Reshaping a minibinder for a Pelotomaculum PAS domain

The target is a PAS domain-containing protein from Pelotomaculum, and the sequence used here may be just one domain of it.

Target sequence: MDRAVLISILESITHPIVFVDNQHIIRYVNKAAKEKYGKKGHLNLVGTSILQYHNDRSRKIILDTYEMLENSGEDEKLLVIKSAGQKILMRAVRDASGKLIGYYERFEP

The binder is a 77-residue minibinder that starts as: MLTEKEAKKYLAIIQDLLAEAYKKAKTEKDREAYAKELFKFLDWVKKNSGKEVKLDIRVLRYNIEAFRDNDTDFLGQ

The two are predicted to dock like this:
């Protein structure tokens, strides 16, 4: 499967995908993410730190949760409980050897 | 002393209670009252748990604080 097809699949997914590397730099955003964050005035996301878009409390949670995923080998951990009971989790992205290469946010209803 | 399994079950209950508190709280006083009870429950779990659940407790504490403070910027809310 070539890279262009894989990217097209990610672009077709209707929920926001923001992939962040181990230095907390945004490396990929899909169409849904561009639309969501464009409405908030956040443009040109790729190459910027995810941390600059979050308050102090959020930055602490992101960094603490990332460290836990890195140390534990777990696939995901809770980040936040929103109003209406929705949960946001940090989901680890690992290569074929199991090495952590970054993360993204996953939403549960 | 709670086992890891028991502690995590209680933390899941606190998560559900926080979600319910979001639905029910209408005023700053409501948020403070719900948060006070949630902190008491969380502190009880912390006191009776080993360090293996420490991060989960810390994350949930931040979440209860954000609720109490009506933090509208908390993780992109």
């Amino acid at each position: 499967m070539d890279r262009a097809v894989l990217i097209s699949i990610l672009e077709s997914i209707t929920h926001p995908i923001v992939f962040v590397d181990n230095q907390h730099i945004i490396r990929y955003v899909n169409k849904a993410a561009k639309e969501k964050y464009g409405k908030k005035g956040h443009l040109n996301l790729v190459g910027t730190s995810i941390l600059q878009y979050h308050n102090d409390r959020s930055r602490k949670i992101i960094l603490d949760t990332y460290e836990m995923l890195e140390n534990s080998g777990e696939d995901e951990k809770l980040l936040v409980i929103k109003s209406a009971g929705q949960k946001i989790l940090m989901r680890a992205v690992r290569d074929a050897s199991g090495k952590l290469i970054g993360y993204y946010e996953r939403f549960e209803p | 002393m709670l086992t890891e399994k028991e502690a995590k079950k209680y933390l899941a209950i606190i998560q559900d209670l926080l979600a319910e508190a979001y639905k029910k709280a209408k005023t700053e006083k409501d948020r403070e009252a719900y948060a006070k009870e949630l902190f008491k429950f969380l502190d009880w779990v912390k006191k009776n748990s080993g360090k293996e659940v420490k991060l989960d407790i810390r994350v949930l504490r931040y979440n209860i604080e954000a609720f109490r403070d009506n933090d509208t910027d908390f993780l992109g809310q």

The site spans a target helix, running through R57, I61, D64 and M68, and a target strand, from K77 to S83. The binder's first helix lies against the strand, its third helix touches both, and its tail loop reaches toward the target's N55 and S58. All structures and outcomes here are predicted by computer, and none comes from an experiment.

Each design makes one swap in the binder and is compared with the current lead, which is initially the starting sequence.

Y62Q, in the third helix, makes predicted binding essentially no different. The tyrosine packs against the target's R57, K60 and I61. Glutamine keeps K60 and I61, lets go of R57 and hydrogen-bonds to the target's D64, while nearby contacts reshuffle. The ring appears dispensable, but the starting design stays in the lead.

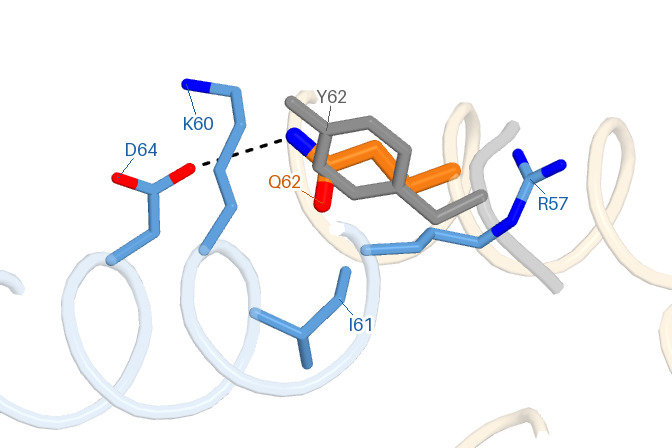
Y62Q beside target R57, K60, I61 and D64, with the old side chain in gray, the new one in orange and target residues in blue. These views use one predicted model apiece and draw its polar contacts as dashes; the text goes by what most predictions agree on, which may be fewer bonds.

For the D71M variant, the predicted strength of binding shrinks sharply. In the tail loop, the aspartate hydrogen-bonds to the target's N55 and forms a salt bridge with its R57. Methionine has no charge to offer, which may explain the loss, though the variant cannot be placed on the target reliably enough to read its contacts.

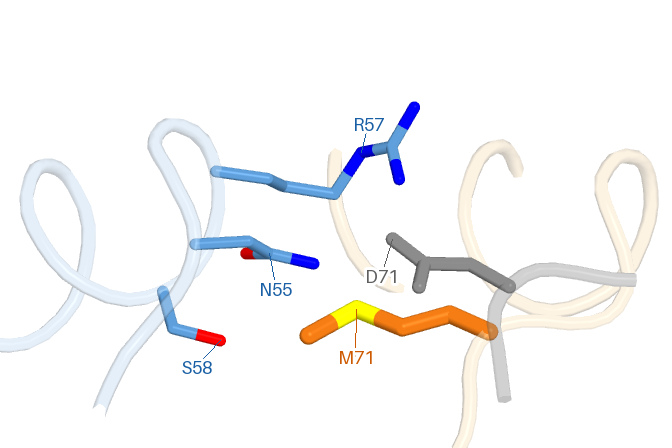
D71M laid onto the earlier design's pose, near target N55, R57 and S58.

Judged against the current lead, Q77T brings no real change in predicted binding. The glutamine at the binder's very end rests on the target's K82, whereas the shorter threonine only grazes the target's K40. The K82 contact seems to be worth little.

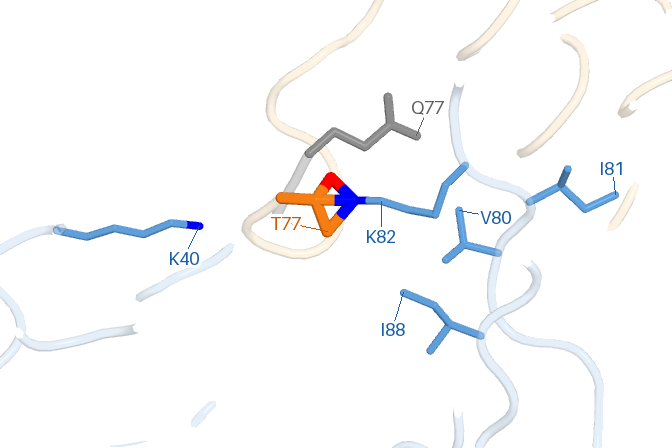
Q77T with target K40, V80, I81, K82 and I88.

With Q77F, the predicted change in binding is next to none. Phenylalanine leaves the target's K82 for a largely hydrophobic patch of V18, I26, Y37, I50 and H54, and its backbone hydrogen-bonds to the target's K40. This looks like a better home for a side chain, and the contacts don't explain why it earns nothing.

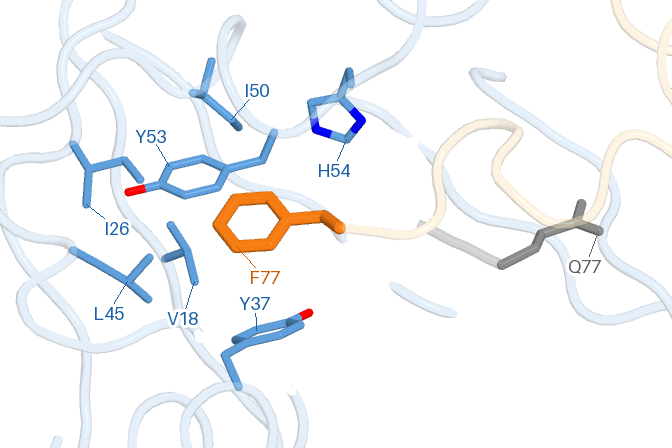
Q77F with the old binder laid onto the new pose, near target V18, I26, Y37, I50 and H54.

Carrying L75F, the binder is greatly improved in predicted binding. The tail's leucine packs against the target's S58, I62, L79 and V80, between helix and strand, with a backbone hydrogen bond to S58. Phenylalanine keeps all of that and also reaches the target's H54 and I61. The larger ring probably fills this mostly greasy pocket more completely. Elsewhere, the binder's K8 gains a salt bridge with the target's E74. This design becomes the current lead.

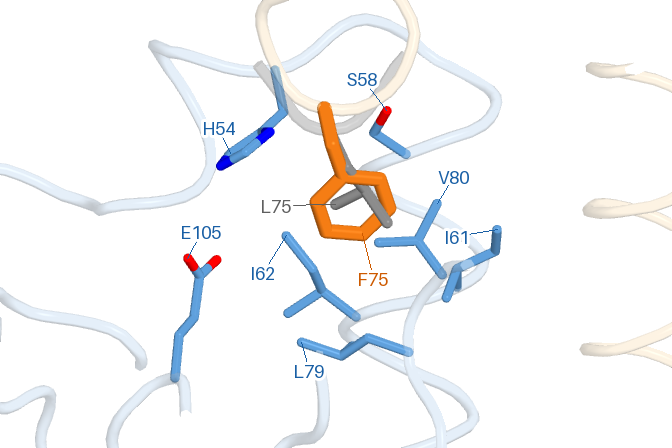
L75F among target H54, S58, I61, I62, L79 and V80.

G76L makes predicted binding much weaker. In the current lead, this tail glycine has no consistent contact with the target. Leucine packs on the target's Y37, I50 and H54 and makes a backbone hydrogen bond to Y37, but the binder's L55 slips off the target's E67 and M68. Glycine can adopt backbone shapes that other residues find costly, and the tail may need that freedom next to F75.

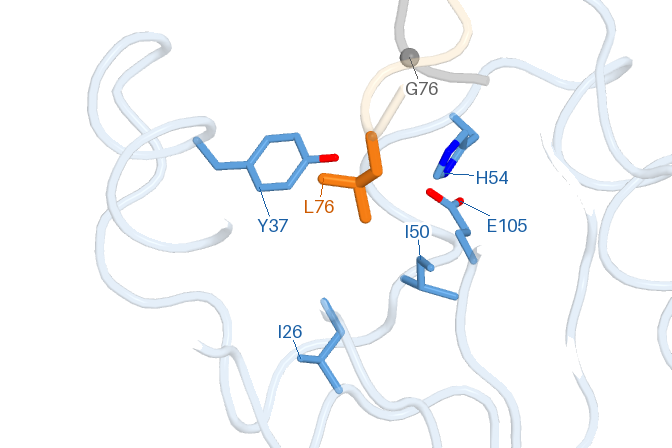
G76L with the old binder laid onto the new pose, near target Y37, I50 and H54.

For the Q77L variant, the predicted strength of binding holds about steady. Leucine trades glutamine's contact with the target's K82 for packing on its Y37 and Y53, plus a backbone hydrogen bond to its K40. As with phenylalanine, hydrophobic contact at the tip brings no clear reward.

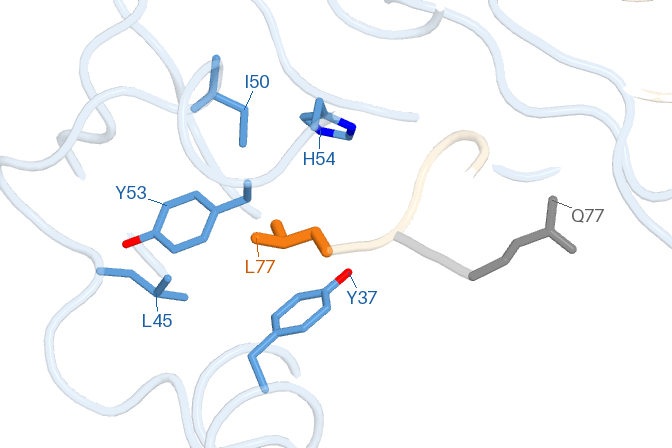
Q77L with the old binder laid onto the new pose, near target Y37 and Y53.

Against the current lead, Q15E diminishes predicted binding. This first-helix glutamine lies on the target's L78 and I81. Glutamate keeps both and adds a salt bridge to the target's K87, while the binder's L55 loses the target's E67 and M68. Holding a charge against hydrophobic side chains may cost more than the salt bridge returns.

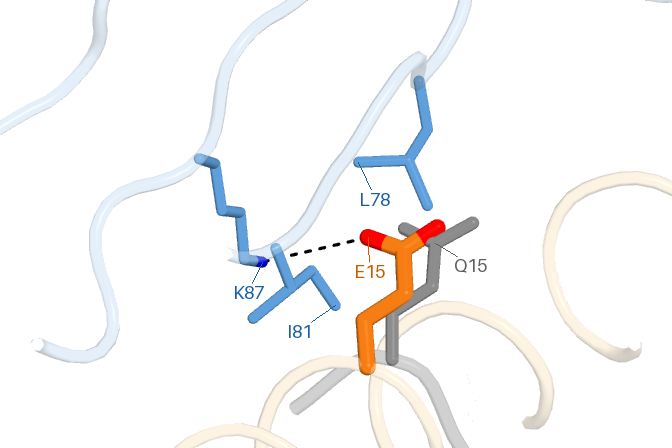
Q15E beside target L78, I81 and K87.

With Q15W, the predicted change in binding is an increase. Tryptophan covers the target's L78 and I81, as glutamine does, and extends to V80. The binder's A19 also settles onto I81, though its K8 loses the salt bridge with the target's E74. Together with the glutamate result, this suggests that the strand prefers a broad, uncharged partner. The design, now with F75 and W15, becomes the current lead.

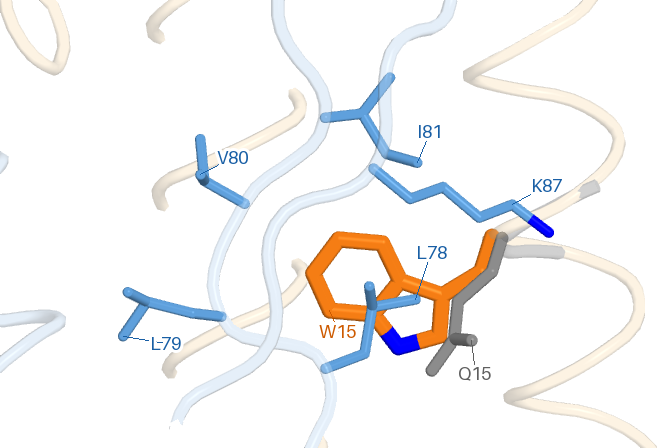
Q15W beside target L78, V80 and I81.

Carrying D73S, the binder is about unchanged in predicted binding. The tail's aspartate leans on the target's N55, and serine hydrogen-bonds to that same residue. A negative charge seems unnecessary here, and the swap is not carried forward.

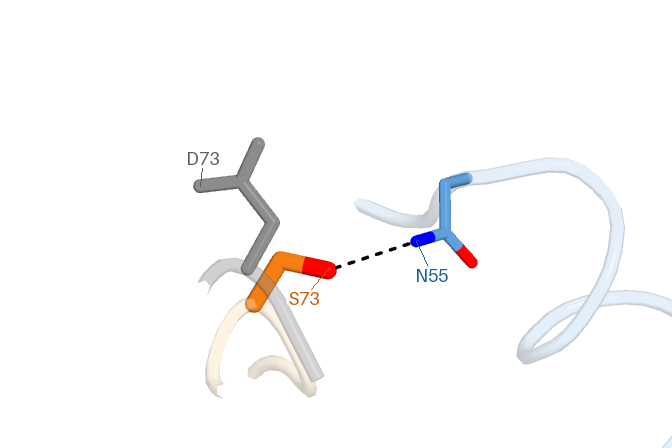
D73S next to target N55.

N63M makes predicted binding far weaker. From the third helix, asparagine hydrogen-bonds to the backbone of the target's L79 and I81 and packs on V80. Methionine touches the target's I61, V80 and I81 but loses those bonds. An amide can both donate and accept hydrogen bonds, which suits a strand's open edge, and methionine probably covers that edge without satisfying it.

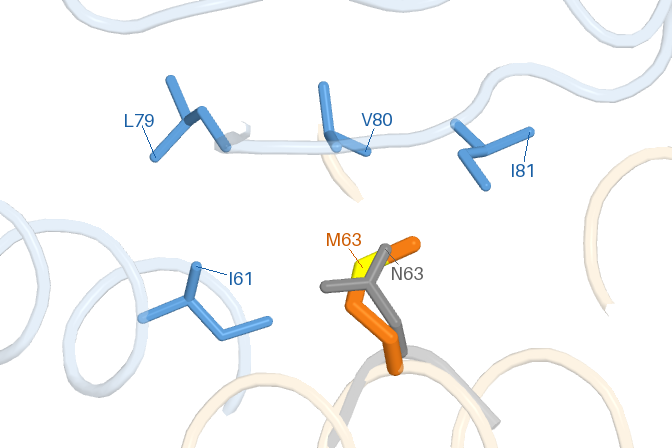
N63M with target I61, L79, V80 and I81.

For the L18Y variant, the predicted strength of binding drops. The first-helix leucine packs on the target's I81, which tyrosine hardly reaches despite its size. The binder's D16, Y22 and K23 also lose contacts with the target's K87, I81 and A84, respectively. A poorly fitting ring may be nudging the helix off the strand.

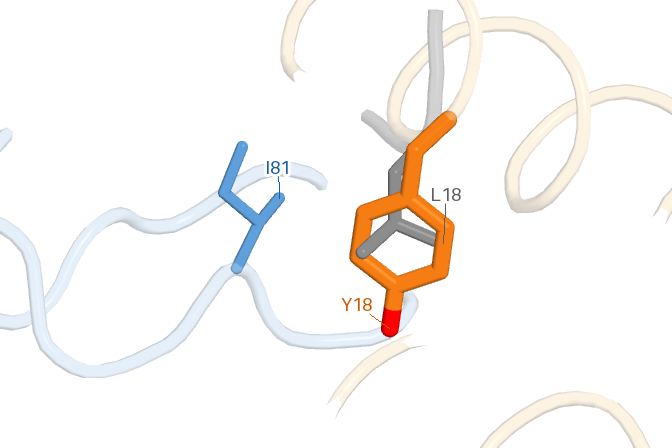
L18Y next to target I81.

Judged against the current lead, F74Y leaves predicted binding much as it is. The tail's phenylalanine packs on the target's R57, I61 and V80. Tyrosine keeps V80, shifts to the target's H54 and S58, and hydrogen-bonds to its E105. The new contacts seem roughly to balance the old, and F74 stays.

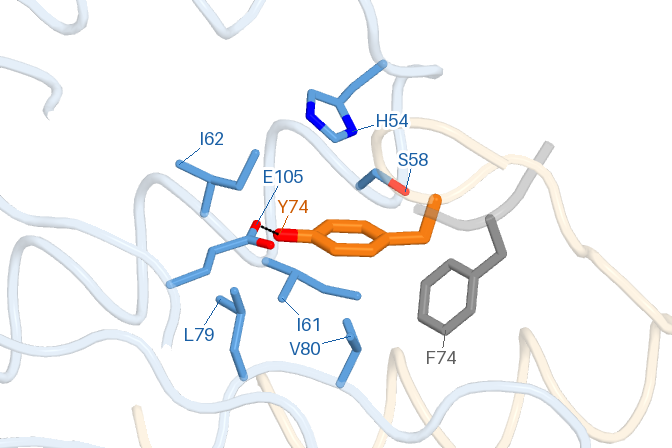
F74Y among target H54, S58, I61, V80 and E105.

With L55V, the predicted change in binding is a decrease. In the third helix, leucine lies across the target's D64, E67 and M68. The shorter valine keeps D64 and M68 but misses E67, and the binder's K23 loses the target's A84. Reach may matter here, and valine's branching close to the backbone also suits a helix less well.

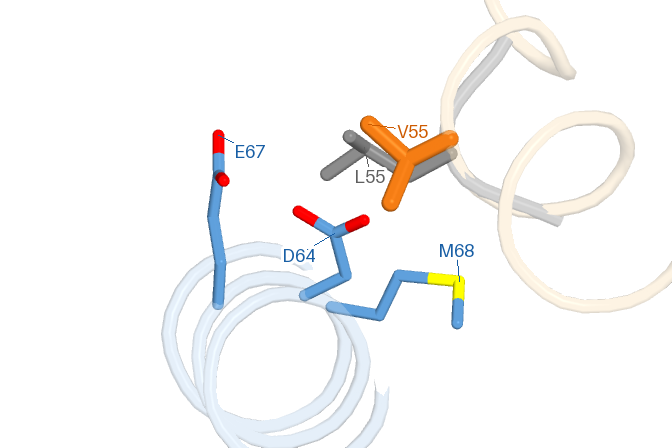
L55V beside target D64, E67 and M68.

Carrying F75Y, the binder is roughly level with the current lead in predicted binding. Tyrosine keeps the ring's packing on the target's H54, I62, L79 and V80 and the backbone hydrogen bonds to its S58 and K82. It gives up packing on S58, I61 and K82, but reaches the target's I88 and hydrogen-bonds to its E105. That polar partner may be why the pocket tolerates a hydroxyl. F75 is retained.

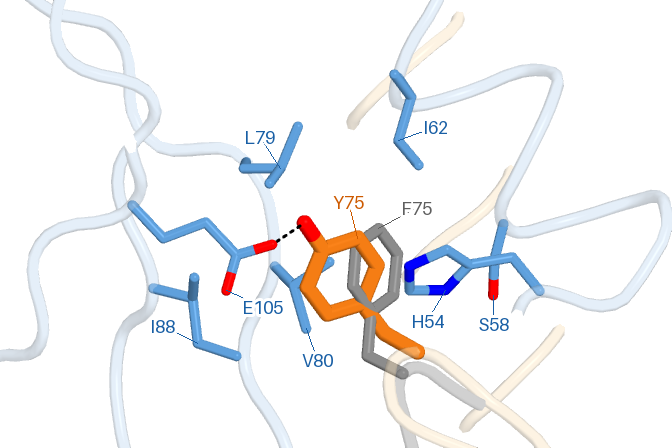
F75Y among target H54, S58, I62, L79, V80, I88 and E105.

Q77K makes no appreciable difference to predicted binding. In the current lead, the terminal glutamine packs on the target's K82 and hydrogen-bonds to the backbone of its S83. Lysine merely brushes the target's K40 and K82, so losing that hydrogen bond appears to cost little.

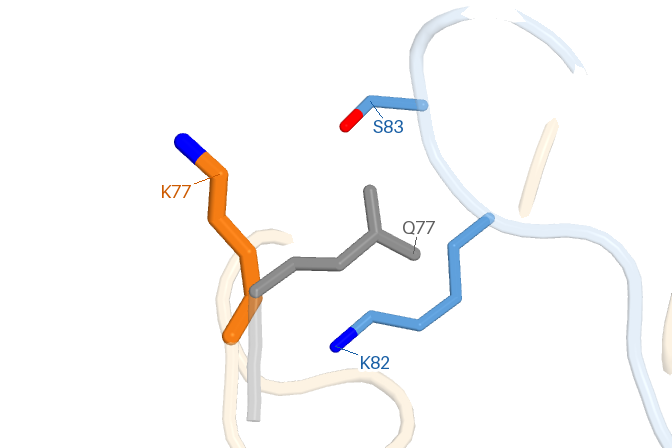
Q77K near target K82 and S83.

For the Q77R variant, the predicted strength of binding stays about the same. Arginine also gives up the bond to the target's S83 and makes only glancing contact with its K82. A mobile chain end could explain why such different side chains all fare alike here.

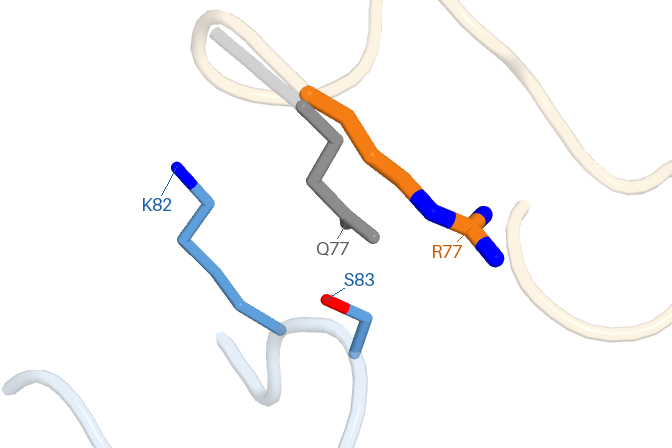
Q77R near target K82 and S83.

Compared with the current lead, D71L greatly diminishes predicted binding. Leucine packs on the target's R57 but loses aspartate's salt bridge to it and the hydrogen bond to the target's N55. The binder's A66 and F74 also come off R57, and its L55 leaves the target's D64. With methionine faring badly too, the aspartate's polar bonds likely hold this stretch in place.

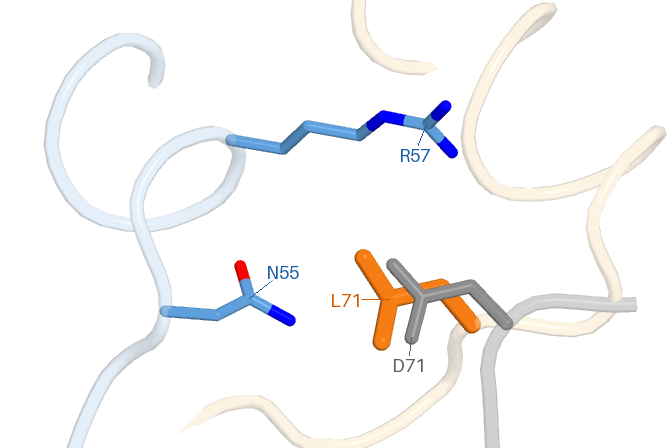
D71L beside target N55 and R57.

The best design overall carries L75F and Q15W. It is predicted to bind far better than the start, and its interface is modelled with confidence.

Final sequence: MLTEKEAKKYLAIIWDLLAEAYKKAKTEKDREAYAKELFKFLDWVKKNSGKEVKLDIRVLRYNIEAFRDNDTDFFGQ

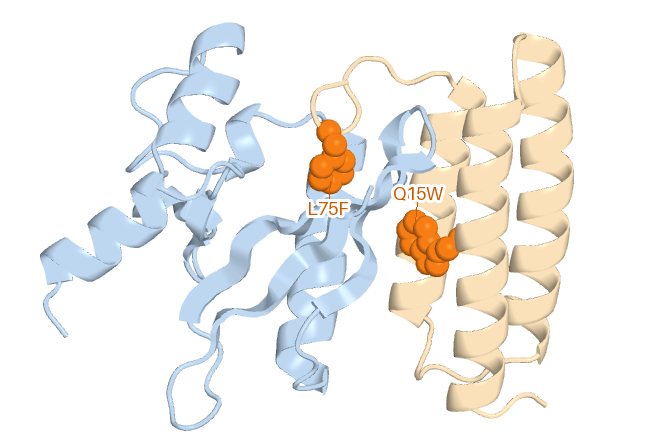
The final complex, with the target in pale blue, the binder in pale orange and side chains that differ from the start as orange spheres.

For this target, the predictions favor aromatic rings at two binder positions. At 75, phenylalanine or tyrosine suits the pocket between the target's helix and strand. At 15, tryptophan suits the hydrophobic surface of the target's L78, V80 and I81. They also favor keeping two polar anchors on the binder: N63 for the target's strand backbone, and D71 for the target's N55 and R57. Leucine is the better of the residues tried at binder positions 18 and 55, and glycine is preferred at 76.

The predictions argue against hydrophobic replacements for either anchor, a negative charge at binder position 15, a bulky ring at 18, a shorter side chain at 55 and leucine at 76. They leave room for glutamine at 62, serine at 73, tyrosine at 74 and a wide range of residues at 77, though none of these offers a clear predicted gain.